A nanobody against a CopY family transcriptional regulator

The starting design was a 116-residue nanobody, modelled against a CopY family transcriptional regulator from Candidatus Bathyarchaeota archaeon RBG_13_52_12. All structures and binding effects described here were computed, and none was measured. Residues are numbered sequentially along each chain, with no antibody numbering scheme.

Target sequence: MMKNIEYDMSQIGLRAVVKEWQEKVLRVVWETGEGINSRMVYEKVNKLLGSESISRASVINFLEDMREMGVLRGEERTGKGGHHWVYFPALDEAGFKRFVAEKLISSLLKSFPEETRKAIRST

Starting nanobody: EVQLQASGGGLVQAGGSLRLSCAASRSLYSFLATGWYRQAPGKQRELVASIDIIEDTKYPDSVKGRFAISRDNAENTVYLQMNSLKPEDTAVYYCNTEDFSRRQFWGQGTQVTVSS

Backbone model:
Amino acid sequence: MMKNIEYDMSQIGLRAVVKEWQEKVLRVVWETGEGINSRMVYEKVNKLLGSESISRASVINFLEDMREMGVLRGEERTGKGGHHWVYFPALDEAGFKRFVAEKLISSLLKSFPEETRKAIRST
Amino acid sequence: EVQLQASGGGLVQAGGSLRLSCAASRSLYSFLATGWYRQAPGKQRELVASIDIIEDTKYPDSVKGRFAISRDNAENTVYLQMNSLKPEDTAVYYCNTEDFSRRQFWGQGTQVTVSS
Repeated sequence: MMKNIEYDMSQIGLRAVVKEWQEKVLRVVWETGEGINSRMVYEKVNKLLGSESISRASVINFLEDMREMGVLRGEERTGKGGHHWVYFPALDEAGFKRFVAEKLISSLLKSFPEETRKAIRST
Repeated sequence: EVQLQASGGGLVQAGGSLRLSCAASRSLYSFLATGWYRQAPGKQRELVASIDIIEDTKYPDSVKGRFAISRDNAENTVYLQMNSLKPEDTAVYYCNTEDFSRRQFWGQGTQVTVSS
């Protein structure tokens, strides 16, 4: 379970909350019309990266983090090679952006409940 | 996994009061909204009260003014105070939470029976 969202205020868009390769992972899953396994995500993402590469373990860990948070969903498949996950979007891009915003607002409410409520209501 | 423990139901005479409790296994700040639903036999489950993370509340007209939802963030518990109970309030009451990925979690029901 991802405990915290780190928001980089110097960045714009999804790069404020995920690294470039992680954004590409999400976009690969969002753009695939059918389920996709971690090997295919790994291959597609590394093809999209220029002079940089990301380990398969990193991709798997990120996919699992996203599944556990409900950003992605998974279907466990059993075949000749054993168990593996096939990943699907649970939230689309707009839904993920809302998820991030709501978690950040909740964190502010926990720290500054009255001030955050006032700020939300005045905007 | 989110677990919700509902309690406080029972038998009460019309005009009486009950207070339902819903203890969550996680911080209430983990949820976009928490609420109570009820279902009478042969009827669809209906919203009775909800409270969101900025503590705005919603009630259907059928209970407005009689029921009040509140939350205790330190104890991760949501309450439903039910006053001026009527026989038509007889139902199984369920607490519910919705997380930021829009997954819903339901507690076990607690029976409320209002006798005339």

The nanobody sat on a mostly helical surface. Its CDR1 and CDR2 covered the target's S106, L109 and K110 and reached I120 and R121, where binder D56 made a salt bridge. CDR3 lay across the target's F99, E102 and K103, with binder S101 and R103 hydrogen-bonded to the backbone of target M69. A script chose the swaps, applying each set to the best design so far, the working design.

Round 1 combined L32Y, I54D and S101M. In CDR1, L32 had rested on target E102. In CDR2, I54 had touched target L109 and I120, with a backbone hydrogen bond to R121, while S101 had met target M69, G70 and F99. The mutant's predicted binding was greatly diminished, and it had no reliable pose. A carboxylate against hydrophobic side chains was a plausible cause, though either of the larger replacements could have contributed.

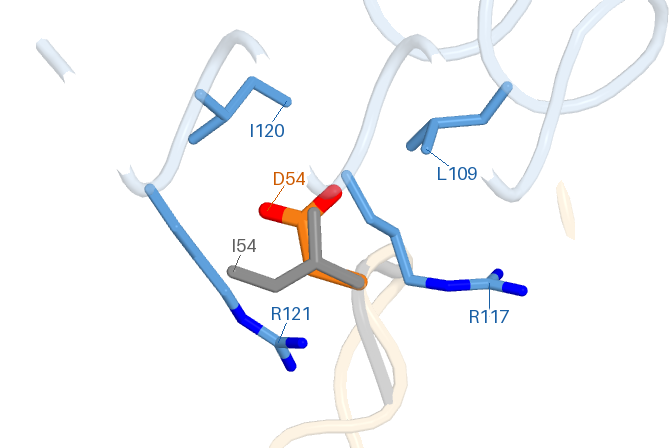
I54D overlaid on the earlier pose near target L109, R117, I120 and R121, with the old side chain gray, the new one orange and target residues blue. Here and below, any dashes link polar atoms that lie close in one sampled model; the text counts only contacts that most of the models share.

Round 2 brought Y29L, E55G and R102G. Binder Y29 had lain against target L109 and K110, with a backbone hydrogen bond to S106, and E55 had grazed target R117. Binder R102 had formed a salt bridge with target E102, close to the like-charged R98. Following these swaps, predicted binding was sharply reduced. The placement became uncertain, perhaps because a ring and a salt bridge went together.

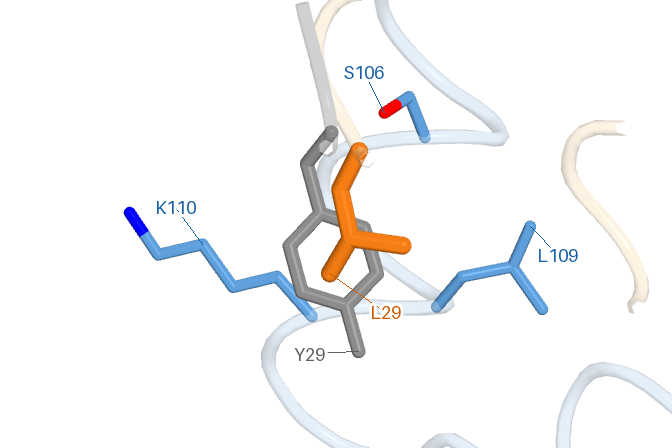
Y29L overlaid on the earlier pose, beside target S106, L109 and K110.

Round 3 tried E55G alone, removing the CDR2 glutamate that brushed target R117. Benchmarked against the working design, the variant ranked about equally for predicted binding and was not kept. Glycine made no lasting contact. The glutamate apparently added little, which pointed to the other swaps as the trouble in round 2.

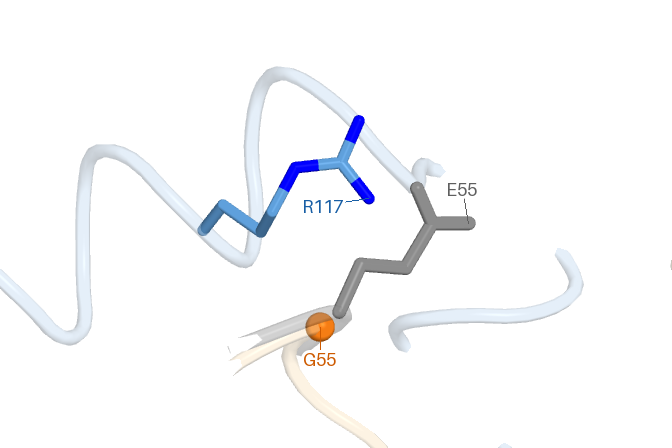
E55G, with target R117.

Round 4 was F100G, at the CDR3 phenylalanine that lay against target F99, E102, K103 and S106. The variant was predicted to bind far less avidly than the working design. No dependable pose emerged. The ring had probably anchored the loop by covering target F99 and the aliphatic stems of its neighbours, and glycine would both vacate that space and loosen the backbone.

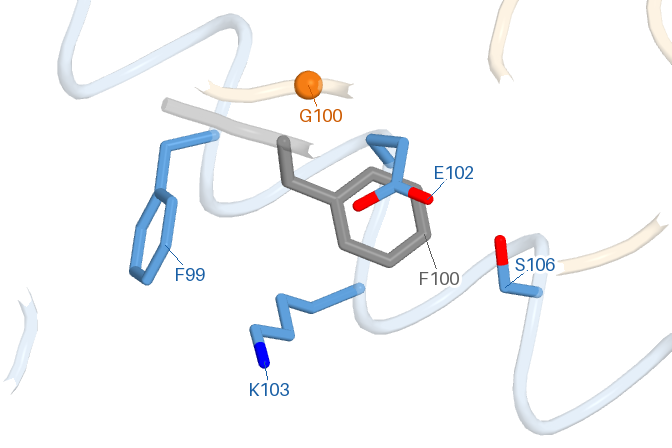
F100G, with target F99, E102, K103 and S106.

Round 5 made Y29D, replacing the CDR1 ring on target L109 and K110. When it was introduced, the modelled complex was much weaker, with no settled pose. The nearby lysine might have seemed a partner for aspartate, but this site more likely needed a broad surface over the leucine and the lysine's hydrocarbon stem.

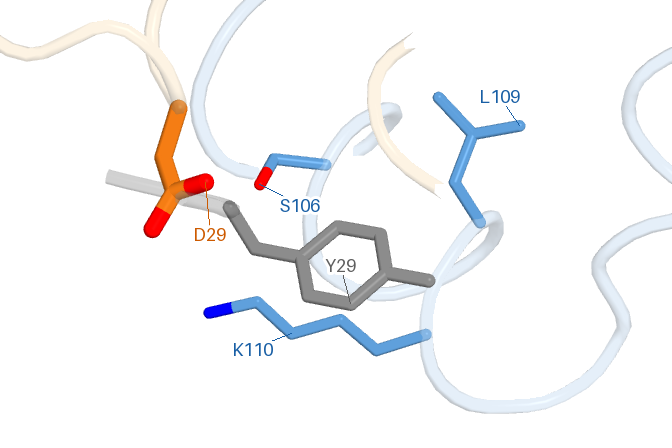
Y29D, with target S106, L109 and K110.

Round 6 was S101A. The CDR3 serine had hydrogen-bonded to the backbone of target M69 and touched G70 and F99. The mutant's predicted binding was enhanced, and it became the working design. Alanine gave up the hydrogen bond but stayed against G70 and F99. A buried hydroxyl must repay the cost of shedding water, so a methyl group may simply have suited this spot better.

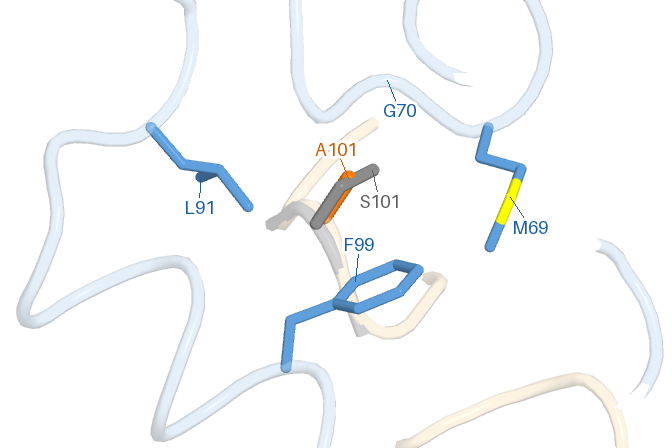
S101A, with target M69, G70, L91 and F99.

Round 7 combined L32V, I53L and I54L. In the working design, L32 touched target E102, I53 in CDR2 touched S106 and L109, and I54 touched L109. Following the swaps, predicted binding was enhanced, and all three were carried forward. V32 only skimmed E102 and L53 retained just S106, while L54 lay on L109 and I120 and made a backbone hydrogen bond to target R117. Leucine branches farther from the backbone than isoleucine and may have seated CDR2 better, but no swap could be credited individually.

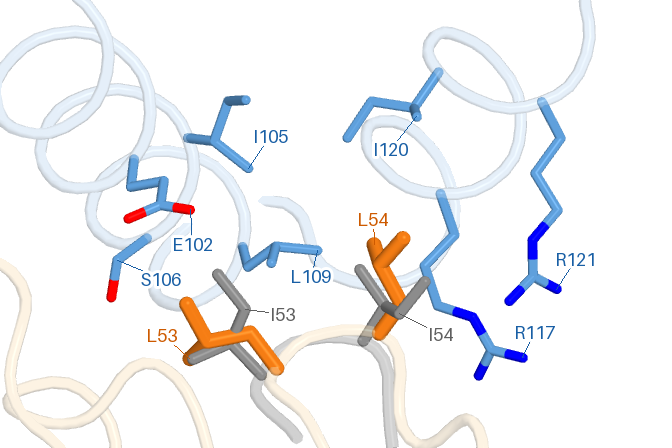
I54L and I53L, with target E102, S106, L109, R117 and I120 among the residues drawn.

Round 8 brought R26I, L54G and A101L. R26 in CDR1 had no persistent contact, whereas L54 covered target L109 and I120, and A101 sat against G70 and F99. Against the working design, the variant ranked far lower for predicted binding and could not be placed reliably. Stripping the side chain from one hydrophobic contact and crowding another were both reasonable explanations.

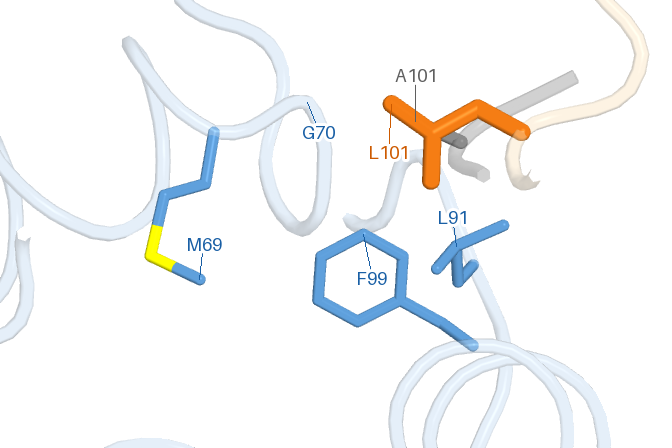
A101L, with target M69, G70, L91 and F99.

Round 9 was K58N, at a CDR2 lysine that made no regular contact with the target. The variant was expected to bind about as well as the working design, which stayed unchanged. Asparagine found no partner either. The backbone hydrogen bond from binder L54 to target R117 disappeared, suggesting that this bond mattered little by itself.

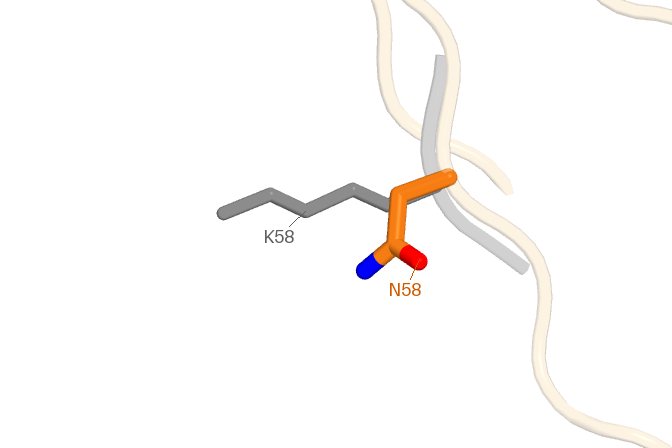
K58N, with no target residue near enough to be drawn.

Round 10 combined Y29S, L54Y and F100E, changing the binder residues that rested on target L109 and K110, on L109 and I120, and around F99, respectively. With these introduced, the modelled complex was much weaker and its arrangement uncertain. Two rings had given way to polar groups, and the new glutamate could have been repelled by target E102. The tyrosine's effect at position 54 could not be separated out.

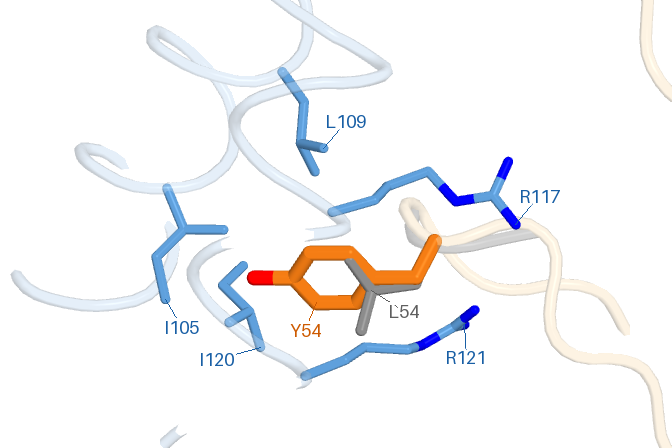
L54Y overlaid on the earlier pose, near target I105, L109, R117, I120 and R121.

Round 11 made L53I, F100M and R102Q. Binder L53 had touched target S106, F100 had spanned target F99 to S106, and R102 had paired with target E102. The mutant's predicted binding was greatly diminished. I53 regained target L109 and V32 settled on E102, but M100 no longer reached S106. Q102 lay against target L91 without a salt bridge, and binder R103 lost its hydrogen bond to M69. The losses in CDR3 seemingly outweighed the added packing and any relief of repulsion from target R98.

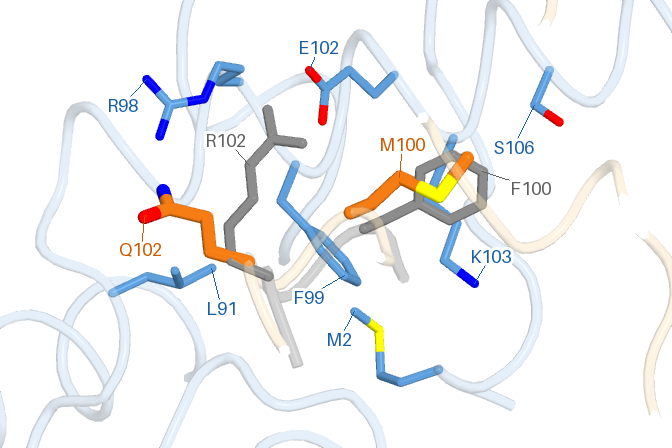
F100M and R102Q, with target L91, R98, F99, E102, K103 and S106 among the residues drawn.

Round 12 tried Y29Q, at the tyrosine covering target L109 and K110. Following this swap, predicted binding was reduced. Glutamine kept the backbone hydrogen bond to S106 and the contact with K110, but left L109. In CDR2, L53 came off target S106 and L54 lost its bond to R117. The ring may therefore have supported the neighbouring loop as well as covering the target.

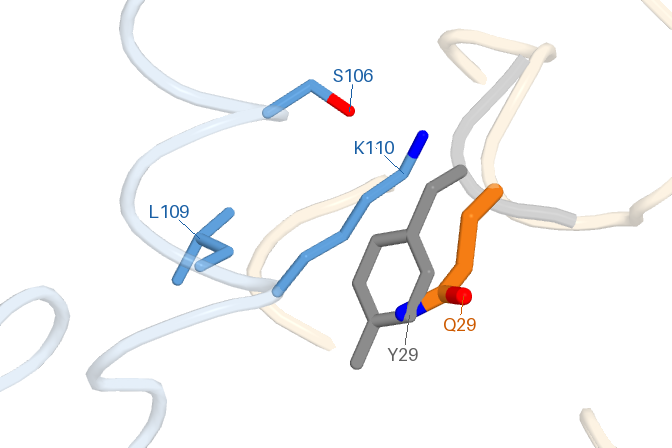
Y29Q, with target S106, L109 and K110.

Round 13 was R26Y, at the CDR1 arginine that had no lasting hold on the target. Benchmarked against the working design, it ranked about level for predicted binding and was not adopted. Tyrosine also stayed clear, presumably because this position lay outside the binding surface.

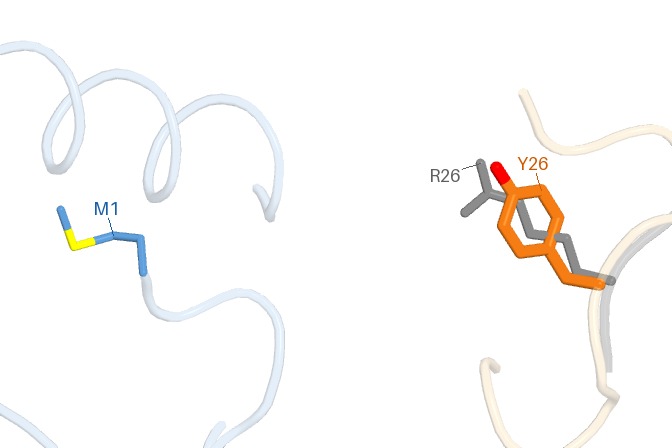
R26Y, with target M1.

Round 14 made F100Y, adding a hydroxyl to the ring that lay against target F99, E102, K103 and S106. The variant was predicted to bind far less avidly than the working design. Tyrosine kept those contacts and even hydrogen-bonded to S106, while binder R103 lost a hydrogen bond to the backbone of target E68 and L54 lost its bond to R117. The contacts hardly explained so large a drop, though making room for the hydroxyl may have shifted the nanobody.

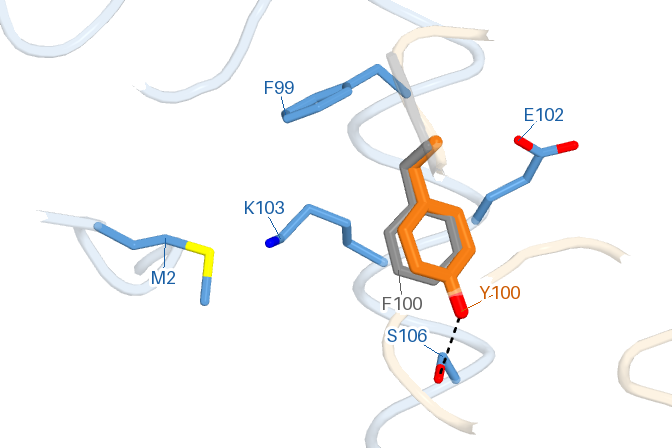
F100Y, with target M2, F99, E102, K103 and S106.

Round 15 combined Y29P, L53F and L54I, at the binder residues that together covered target S106, L109, K110 and I120. When these were introduced, the modelled complex was much weaker, with no convincing pose. Isoleucine at 54 had been workable in the starting design, so suspicion fell more on proline, which removed the ring and constrained CDR1, or on the bulk of F53.

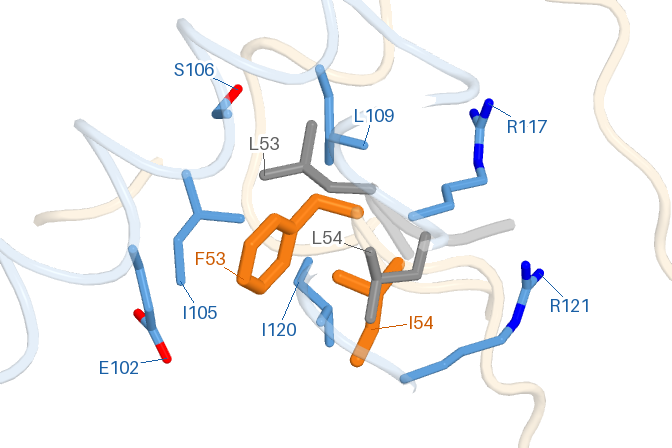
L53F and L54I, with target S106, L109, R117 and I120 among the residues drawn.

Round 16 tested Y29L alone, again replacing the ring on target L109 and K110. The mutant's predicted binding was diminished. Leucine retained both contacts and the backbone hydrogen bond to S106, yet CDR2 suffered the same losses as with glutamine. Hydrophobicity alone seemed insufficient, and the tyrosine's length and flat shape probably counted too.

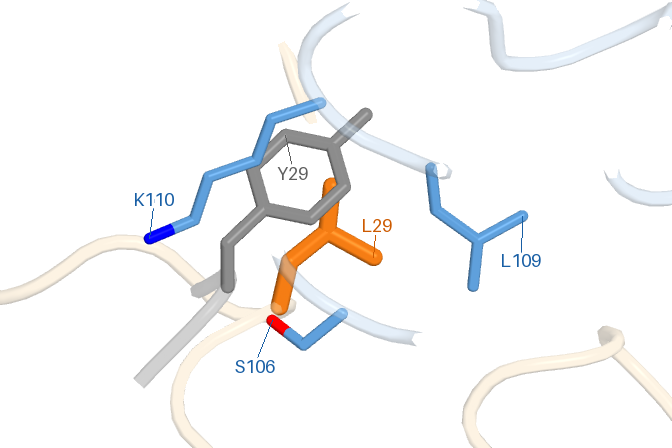
Y29L, with target S106, L109 and K110.

Round 17 brought Y29E, F100L and A101M. Binder Y29 had covered target L109 and K110, F100 had lain between F99 and S106, and A101 had nestled against G70 and F99. Following the swaps, predicted binding was sharply reduced, and the pose was unresolved. Losing both aromatics was probably enough, so the result said little about methionine at 101.

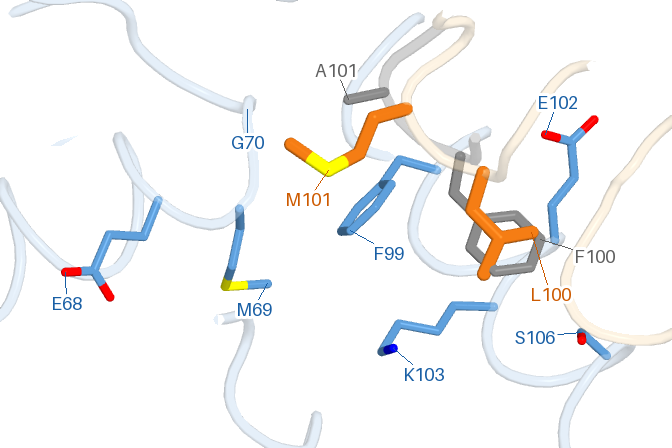
F100L and A101M, with target M69, G70, F99, E102, K103 and S106 among the residues drawn.

Round 18 combined L54W, F100K and A101L. L54 had rested on target L109 and I120, while F100 and A101 shared target F99. Against the working design, the variant ranked far lower for predicted binding and lacked a trustworthy pose. Lysine would have put a charge in place of the ring, near target K103, and the two bulkier residues may have added crowding.

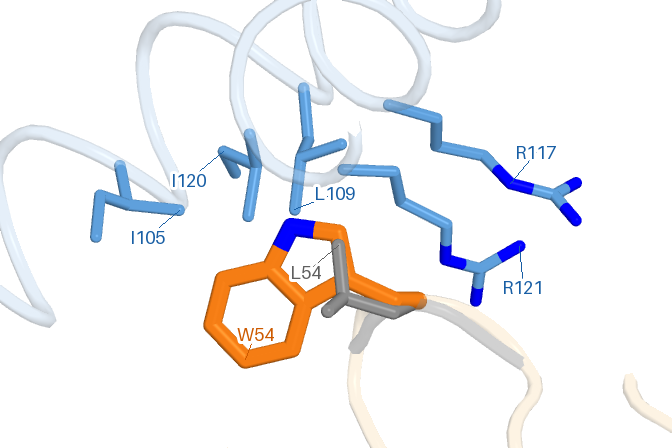
L54W overlaid on the earlier pose, near target I105, L109, R117, I120 and R121.

The best design overall was the one from round 7, carrying L32V, I53L, I54L and S101A. It ranked far above the start for predicted binding, although its modelled interface was only moderately certain.

Final nanobody: EVQLQASGGGLVQAGGSLRLSCAASRSLYSFVATGWYRQAPGKQRELVASIDLLEDTKYPDSVKGRFAISRDNAENTVYLQMNSLKPEDTAVYYCNTEDFARRQFWGQGTQVTVSS

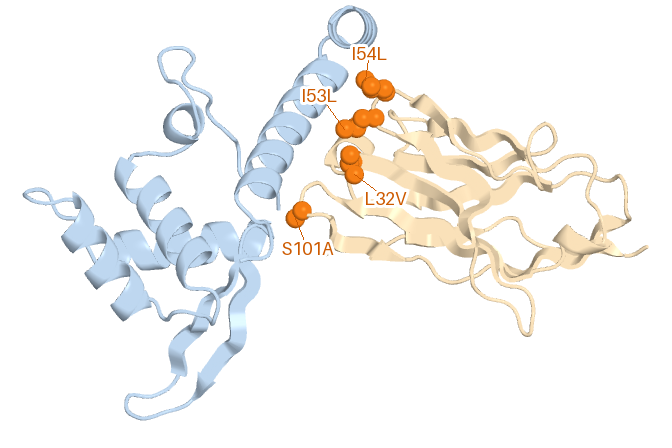
The final complex, with the target pale blue, the binder pale orange and the side chains that differ from the start as orange spheres.

Above all, the predictions favored two aromatic anchors on the binder: phenylalanine at 100, against target F99, E102, K103 and S106, and tyrosine at 29, over target L109 and K110. Every variant that replaced either ranked lower, even when only a hydroxyl was added to F100. They also favored a small, nonpolar alanine at 101 against target G70 and F99, and leucine at 54 on target L109 and I120, the latter as part of a set with V32 and L53.

Around this core, the best model retained salt bridges from binder D56 to target R121 and from binder R102 to target E102, plus hydrogen bonds from binder R103 to the backbone of target E68 and M69, though none was tested alone. Binder positions 26, 55 and 58 each tolerated a swap without predicted gain. The predictions argued against shrinking or charging the anchors, or trading a good fit for an extra hydrogen bond. Bulky residues at 53, 54 and 101 also looked unpromising, but they were only ever tried alongside other swaps.